# Mutating an antibody Fv against a DUF4476 domain-containing protein

The target was a DUF4476 domain-containing protein from Adineta steineri.

Target sequence: MNSYIFNNLINFSGKNGSIAEKLEIMKIAIGACGGITTSQLVQLMQFLPSDDDKLELAKTAYGYVRDPDSYYTNVGEAFSYDDTQAQLHAYIHRY

Starting heavy and light chains, each numbered sequentially: VH: EVQLVESGGGLVKPGGSLKLSCTASGFTFSFRFMSWVRQTPEKRLEWVAFIDADGSMKYYPDTVKGRFTISRDNAENTLYLQMSSLKSEDTAIYYCARDNHYAMEYWGLGTTLTVSS VL: DIQMTQSPSSLSASLGGRVTITCKASQDVIYYVAWYQHKPGKGPRLLIHYTSNRAPGIPSRFSGSGSGRDYSFSISNLEPEDVATYYCLQYLDGSSFGAGTKLELK

This is the structural model for those sequences.
Amino acid sequence: MNSYIFNNLINFSGKNGSIAEKLEIMKIAIGACGGITTSQLVQLMQFLPSDDDKLELAKTAYGYVRDPDSYYTNVGEAFSYDDTQAQLHAYIHRY
Amino acid sequence: EVQLVESGGGLVKPGGSLKLSCTASGFTFSFRFMSWVRQTPEKRLEWVAFIDADGSMKYYPDTVKGRFTISRDNAENTLYLQMSSLKSEDTAIYYCARDNHYAMEYWGLGTTLTVSS
Amino acid sequence: DIQMTQSPSSLSASLGGRVTITCKASQDVIYYVAWYQHKPGKGPRLLIHYTSNRAPGIPSRFSGSGSGRDYSFSISNLEPEDVATYYCLQYLDGSSFGAGTKLELK
Repeated sequence: MNSYIFNNLINFSGKNGSIAEKLEIMKIAIGACGGITTSQLVQLMQFLPSDDDKLELAKTAYGYVRDPDSYYTNVGEAFSYDDTQAQLHAYIHRY
Repeated sequence: EVQLVESGGGLVKPGGSLKLSCTASGFTFSFRFMSWVRQTPEKRLEWVAFIDADGSMKYYPDTVKGRFTISRDNAENTLYLQMSSLKSEDTAIYYCARDNHYAMEYWGLGTTLTVSS
Repeated sequence: DIQMTQSPSSLSASLGGRVTITCKASQDVIYYVAWYQHKPGKGPRLLIHYTSNRAPGIPSRFSGSGSGRDYSFSISNLEPEDVATYYCLQYLDGSSFGAGTKLELK
């Protein structure tokens, strides 16, 4: 994601708003902006208080990640629980 | 394990300057937001600075804006707080914290700044 | 600037008991409230974030609730290790802490 667009998304995510609204805007931005790095994804995940919401964002972002070899290592670090990491792995490999 | 170790505190006269450091380990420092929080002698906690993962966005409360500068060196896993024009009201224990949208999830042990004539 | 008014300033309670600490925000903080434990010589410890979400490793005897401007934090089955000062934090707009509540055991 372009750094100007990403910084605007971080500023939006740091402002007043519901968690559901933040998550929706993050998902739209990832799909619209031609991809995201795992570092950018982990930073966005910090605005989501639950592992369930973090997992939803991570699933949405998977096909848009520009550094896919780093995905499991970097994104896994953002979850509070190992079970959530396992759920992401199972989702990705269900194909 | 997450570890945050602050250093650089000391005794400074009013109007003086001091730079605090915080070394981080046990996580990918360059992915995380960081903050400084201080505890006053009255045991009140006050947030004093925030920095995003690459240092492009920095925020301060009005009480320190223009006097304090937060910075980071991601290659050295180090967070900094440059303080200038110090006042007696800045006397506190200063904590480095890993910030999760202003909710600080891991904190160091603190370093003490005393501003006294 | 959002102010957090924390009550009470101190508590004394018996082992195995239950205590409740409250914080009132100067405006609606939309669940952006966290609770910290602080012991002398240590950094503060995050217990609860986003009103009711326990941080990893925090026992279920710690709980939080609230909405709008009114938030509560409770400890049940009090243990000796719970002797500490407790702080609320709003993090909707910047970060502001309550004044703290010192908990002692009888």

All structures and binding effects described here were predicted by computation, and none was measured in a laboratory.

1. The first design changed H to L at position 101 in heavy CDR3, and it ranked far worse than the start. Heavy H101 had rested against target G14 and F47, whereas the mutant could not be placed reliably on the target. Leucine is branched and nonpolar, so the site may have needed histidine's flat ring or its polar nitrogens. The start remained the running best.

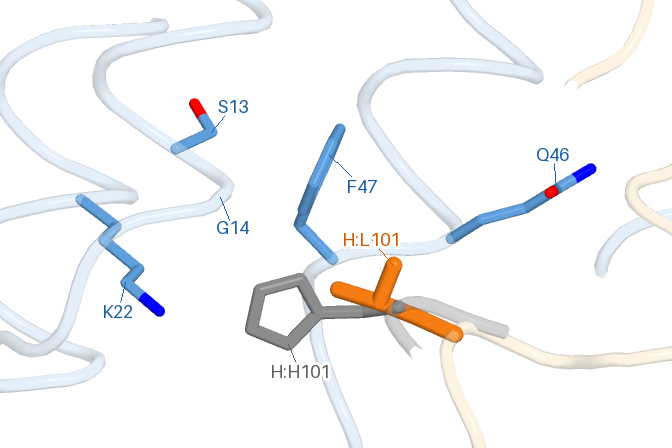
Heavy H to L at position 101 near target G14, Q46 and F47, with the old side chain gray, the new one orange and target residues blue. Here and below, any dashes link polar atoms that lie close in one sampled model; the discussion ignores those that don't recur across predictions.

2. With F to H at position 31 in heavy CDR1, computed binding went down. Heavy F31 had lain against target S39, V42 and N74, and the mutant's binding geometry was uncertain. Histidine retains a ring but is smaller and more polar, which probably suited the hydrophobic V42 less well. The phenylalanine stayed.

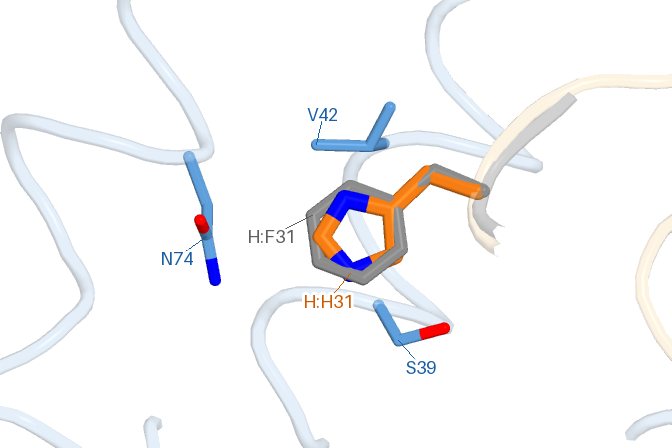
Heavy F to H at position 31, beside target S39, V42 and N74.

3. Changing S to L at position 56 in heavy CDR2 left computed binding about level. Both side chains only grazed target N7, so the added hydrophobic bulk apparently found little to cover. Elsewhere, heavy Y102 gained contact with target I19 and F47, including a hydrogen bond to the F47 backbone, without a net benefit. The mutation was not kept.

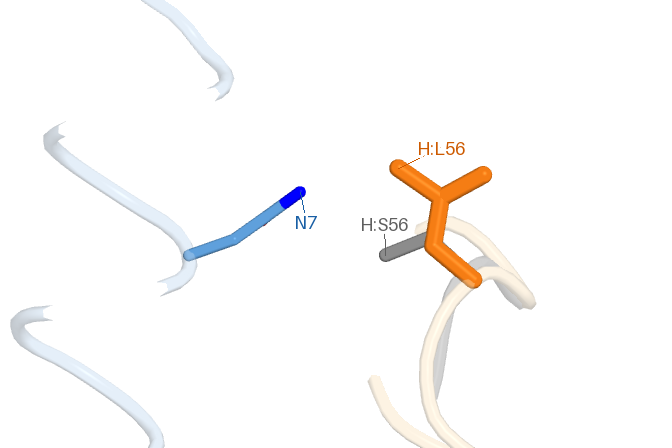
Heavy S to L at position 56, with target N7.

4. The mutation F to I at position 33 in heavy CDR1 was expected to reduce affinity greatly. Heavy F33 had nestled against target Q43, Q46 and F47, and no dependable complex emerged with isoleucine. Since both residues are hydrophobic, shape was the likelier issue: a broad ring can cover glutamine side chains and meet another aromatic in ways a short, branched chain cannot. The mutation was rejected.

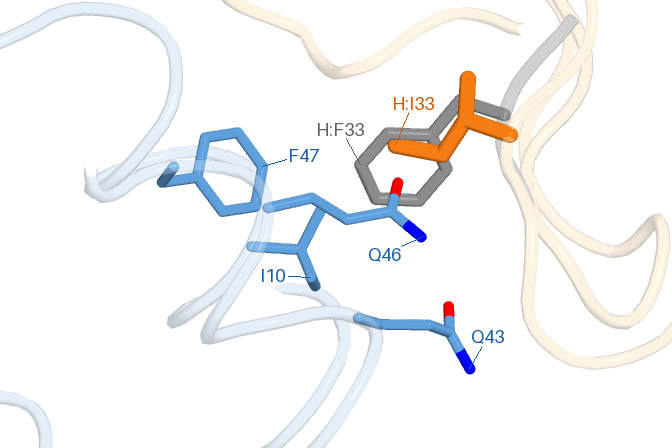
Heavy F to I at position 33, among target I10, Q43, Q46 and F47.

5. This design combined M to L at position 57 in heavy CDR2 with Y to L at position 32 in light CDR1. It ranked far worse, and its placement was unresolved. Heavy M57 had touched target I10. Light Y32 had leaned on target I19 and hydrogen-bonded to K22 and the G17 backbone. Leucine lacks both methionine's flexible reach and tyrosine's hydroxyl, so either change could have been responsible. Both were dropped.

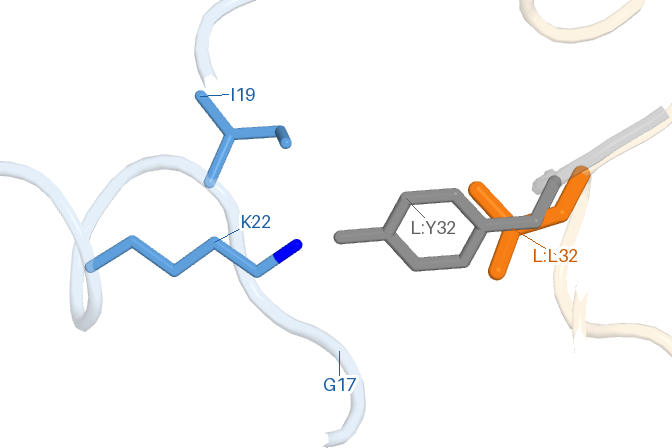
Light Y to L at position 32, near target G17, I19 and K22.

6. After E to D at position 105 in heavy CDR3, the ranking was essentially unchanged. Neither residue made lasting contact with the target. Shortening the side chain while preserving its negative charge seemed to matter little there, and the start was still the running best.

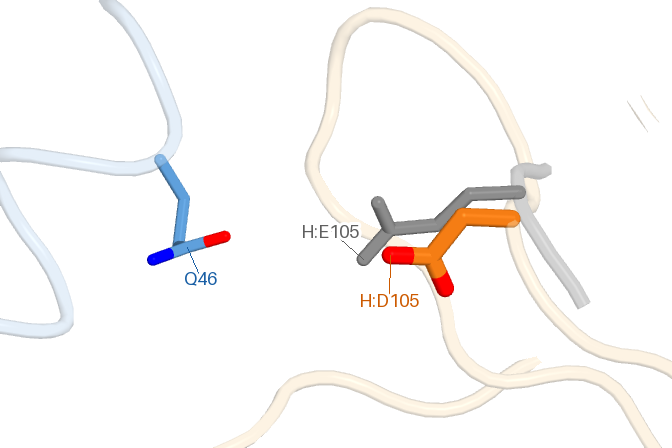
Heavy E to D at position 105, with target Q46.

7. Two heavy mutations came together, F to L at position 31 and H to Q at position 101, and computed binding went down sharply. The rings that had met target S39, V42 and N74, and target G14 and F47, were both gone, and no trustworthy binding mode was found. Leucine preserved hydrophobicity and glutamine preserved polarity, which suggested that ring shape mattered at one site or both. Neither mutation was retained.

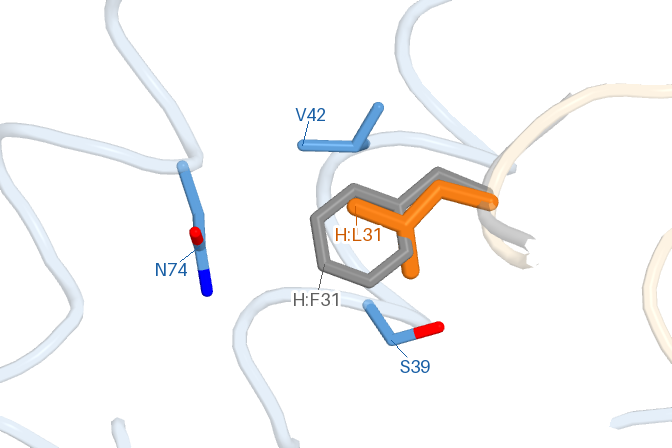
Heavy F to L at position 31, laid onto the earlier design's pose beside target S39, V42 and N74.

8. In heavy CDR1, R to Y at position 32 was paired with F to K at position 33. The pair was expected to reduce affinity severely, and the model settled on no clear arrangement. Heavy R32 had hydrogen-bonded to the target E77 backbone, while heavy F33 had covered target Q43, Q46 and F47. Tyrosine cannot reproduce arginine's charged tip, and lysine would bring a charge near the nonpolar F47. Either could have hurt, and both were discarded.

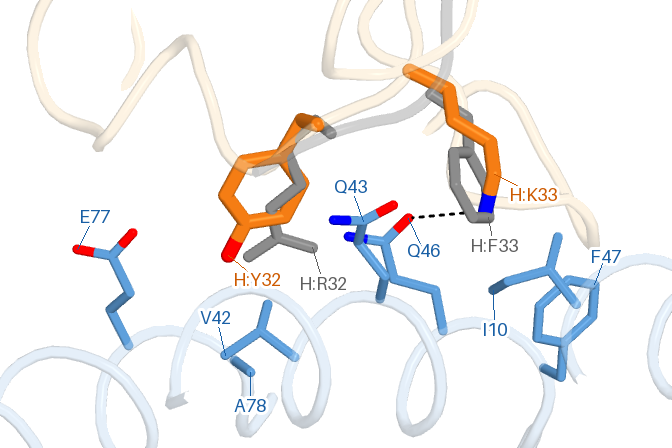
Heavy R to Y at position 32 and F to K at position 33, near target Q43, Q46, F47 and E77.

9. With S to N at position 56 in heavy CDR2, computed binding went up. Asparagine, like serine before it, only brushed target N7, so the contacts did not explain the gain. Its polar amide may have suited the loop's conformation or surroundings, where leucine had offered no advantage. This design became the running best.

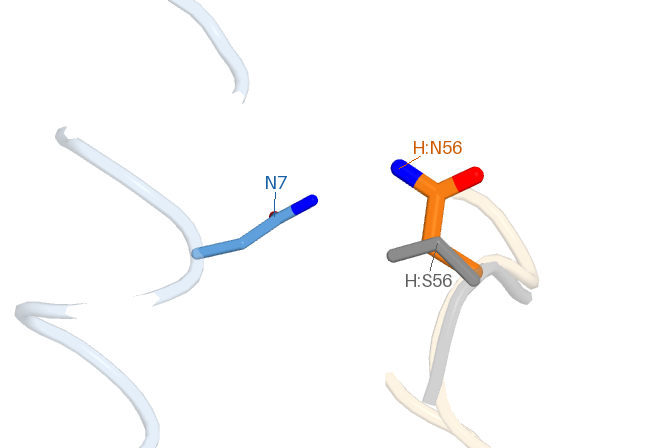
Heavy S to N at position 56, next to target N7.

10. A design carrying A to L at position 53 in heavy CDR2 ranked far below the running best. The methyl group of heavy A53 had sat against target Q43, and the leucine version had no well-defined position on the target. The space was probably too tight for a larger side chain, so alanine was retained.

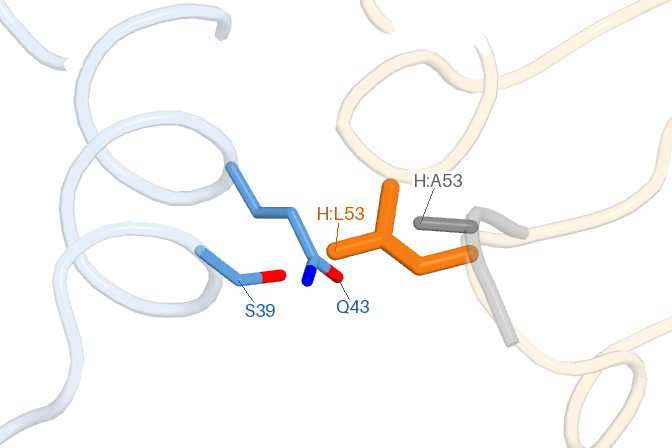
Heavy A to L at position 53, laid onto the earlier design's pose near target S39 and Q43.

11. Here F to L at position 31 in heavy CDR1 accompanied R to L at position 54 in light CDR2. Computed binding went down steeply, leaving the geometry of the complex in doubt. Heavy F31 had covered target S39, V42 and N74, whereas light R54 had only skimmed target Y81. Loss of the ring was the likelier cause, given design 2, although leucine at heavy 31 was never tested alone. The pair was set aside.

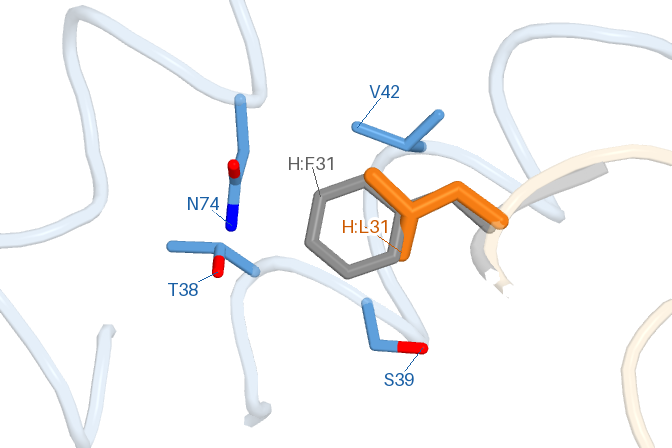
Heavy F to L at position 31, with target T38, S39, V42 and N74.

12. The mutation R to K at position 32 in heavy CDR1 ranked far worse. In the running best, heavy R32 hydrogen-bonded to target Q46 and the E77 backbone, but lysine gave no reliable model of the complex. Positive charge alone was evidently insufficient. Arginine's longer reach and flat guanidinium group, which donates hydrogen bonds in several directions, probably let it bridge these partners. Arginine stayed.

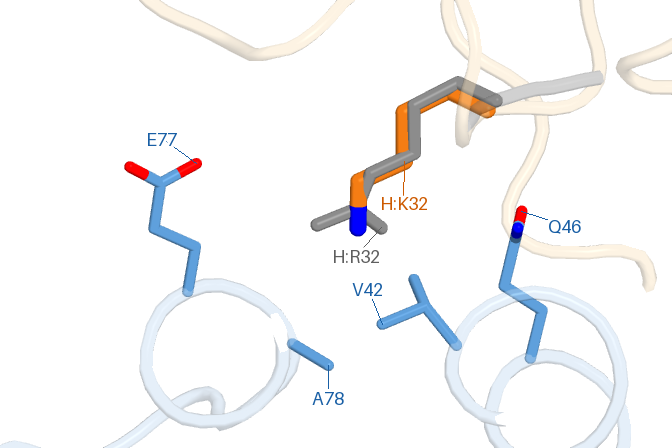
Heavy R to K at position 32, near target V42, Q46, E77 and A78.

13. Together, D to T at position 99 in heavy CDR3 and R to L at position 54 in light CDR2 were expected to enhance affinity. Heavy 99 had no persistent target contact before or after. Light 54 went from a glancing touch on target Y81 to a hydrogen bond through its own backbone. Meanwhile, heavy Y59 lost its hydrogen bond to target N11, and heavy H101 its contact with target G14. Removing the charges may have let the loops settle differently, but neither mutation could be credited separately. Both entered the running best.

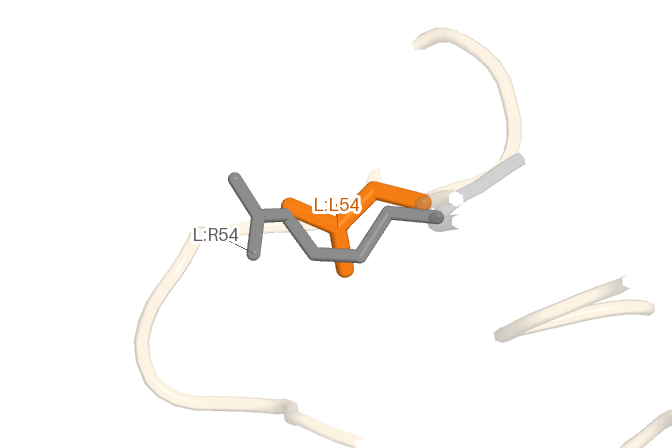
Light R to L at position 54, with no target residue close enough to be drawn.

14. Computed binding went far down with R to G at position 32 in heavy CDR1. Arginine had lain along target Q46 and hydrogen-bonded to it and to the E77 backbone, while glycine held no stable contact. Heavy N56 gained a hydrogen bond to target N7, and heavy M57 and H101 gained contact with target N11 and G14, respectively. These additions apparently could not replace the arginine bridge, and the mutation was rejected.

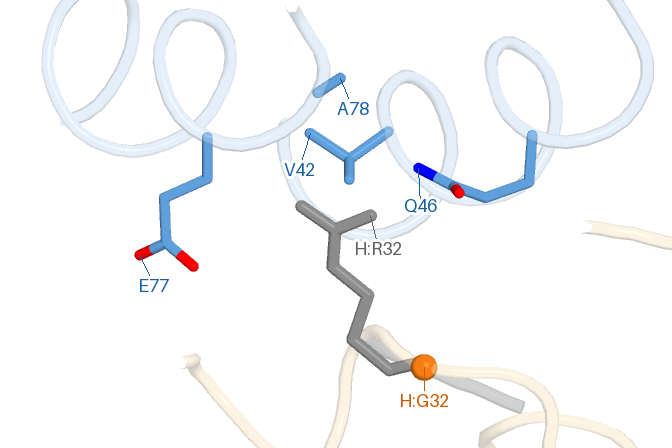
Heavy R to G at position 32, beside target V42, Q46, E77 and A78.

15. The light mutations N to K at position 53 in CDR2 and L to D at position 92 in CDR3 ranked worse as a pair. Light N53 had lightly touched target P49 and S50, and lysine grazed only S50. Light 92 exchanged a faint contact with target G14 for packing and a hydrogen bond with target N16. Heavy H101 regained target G14, but light L54 lost its backbone bond to target Y81. A new hydrogen bond thus did not guarantee a better ranking, and neither mutation was kept.

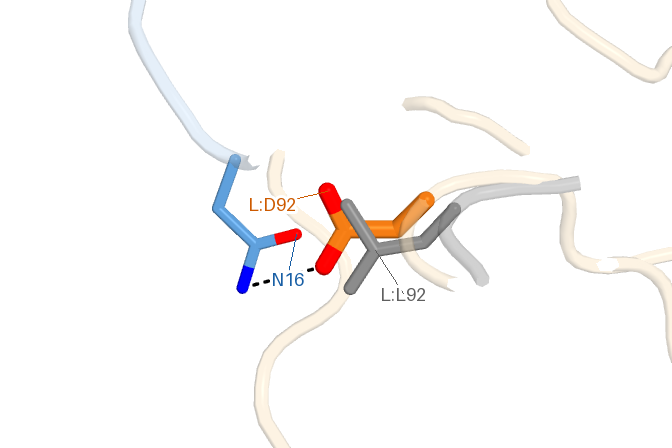
Light L to D at position 92, with target N16.

16. For A to H at position 55 in light CDR2, computed binding went up. Alanine had made no consistent target contact, and the larger histidine just reached target Y81. Heavy M57 also gained contact with target N11, and heavy Y59 recovered its hydrogen bond to that residue. The new ring's contact was so slight that the benefit may have been indirect, through how the Fv sat on the target. This design became the running best.

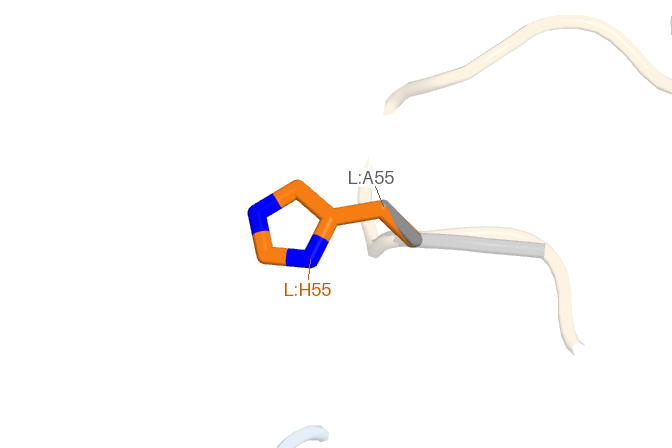
Light A to H at position 55, with no target residue near enough to be shown.

17. On its own, N to K at position 53 in light CDR2 was expected to reduce affinity. Again, the marginal contact with target P49 disappeared and that with S50 remained. Heavy R32 lost its hydrogen bond to target Q46, while the heavy F31 backbone gained one. The long, charged lysine may have fitted this edge less well than asparagine, and it could have contributed to the decline in design 15. It was not kept.

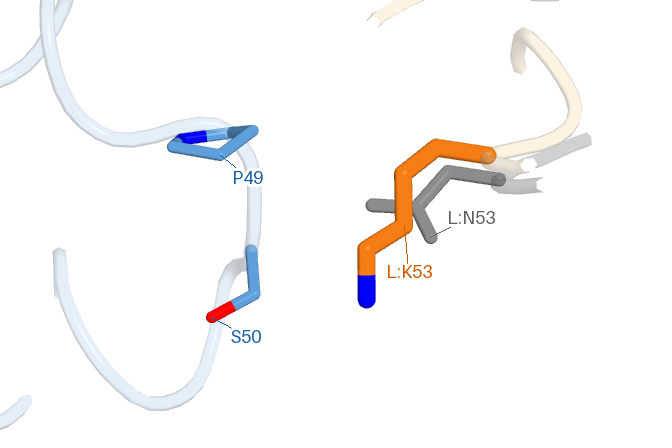
Light N to K at position 53, near target P49 and S50.

The best design overall was design 16, which ranked far better than the start and had a confidently predicted interface. It carried heavy S to N at position 56, heavy D to T at position 99, light R to L at position 54 and light A to H at position 55.

Final sequences: VH: EVQLVESGGGLVKPGGSLKLSCTASGFTFSFRFMSWVRQTPEKRLEWVAFIDADGNMKYYPDTVKGRFTISRDNAENTLYLQMSSLKSEDTAIYYCARTNHYAMEYWGLGTTLTVSS VL: DIQMTQSPSSLSASLGGRVTITCKASQDVIYYVAWYQHKPGKGPRLLIHYTSNLHPGIPSRFSGSGSGRDYSFSISNLEPEDVATYYCLQYLDGSSFGAGTKLELK

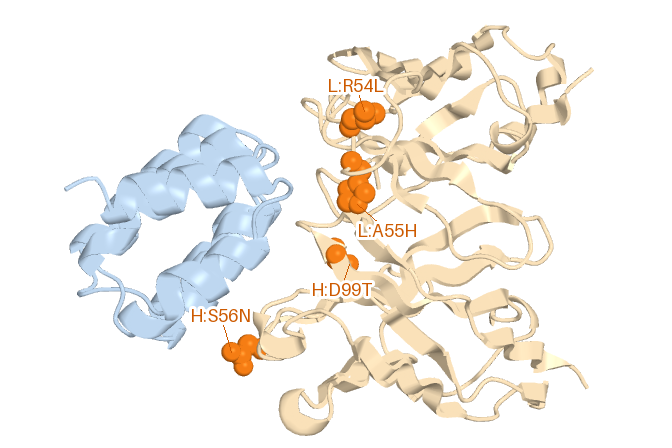
The whole final complex, with the target pale blue, the binder pale orange and side chains that differ from the start as orange spheres.

The predictions favored preserving a heavy-chain core: phenylalanine at 31 against target S39, V42 and N74, arginine at 32 bridging target Q46 and E77, and phenylalanine at 33 against target Q43, Q46 and F47. They also favored a small alanine at heavy 53 beside target Q43, and histidine at heavy 101, which finally lay against target F47 and hydrogen-bonded to the backbones of G14 and Q46.

Supporting contacts were not tested individually. Heavy T28 hydrogen-bonded to target E77, and heavy M57 and Y59 engaged the target's I10 and N11 patch. Light Y32 hydrogen-bonded to target G17 and K22, light H49 and Y50 met target P49, and light P56 met target S80 and Y81.

The predicted gains came from the margins: asparagine at heavy 56, histidine at light 55, and threonine at heavy 99 together with leucine at light 54. The predictions argued against replacing the core rings with aliphatic or more polar side chains, substituting even lysine for heavy R32, crowding heavy 53 with leucine, or placing lysine at light 53.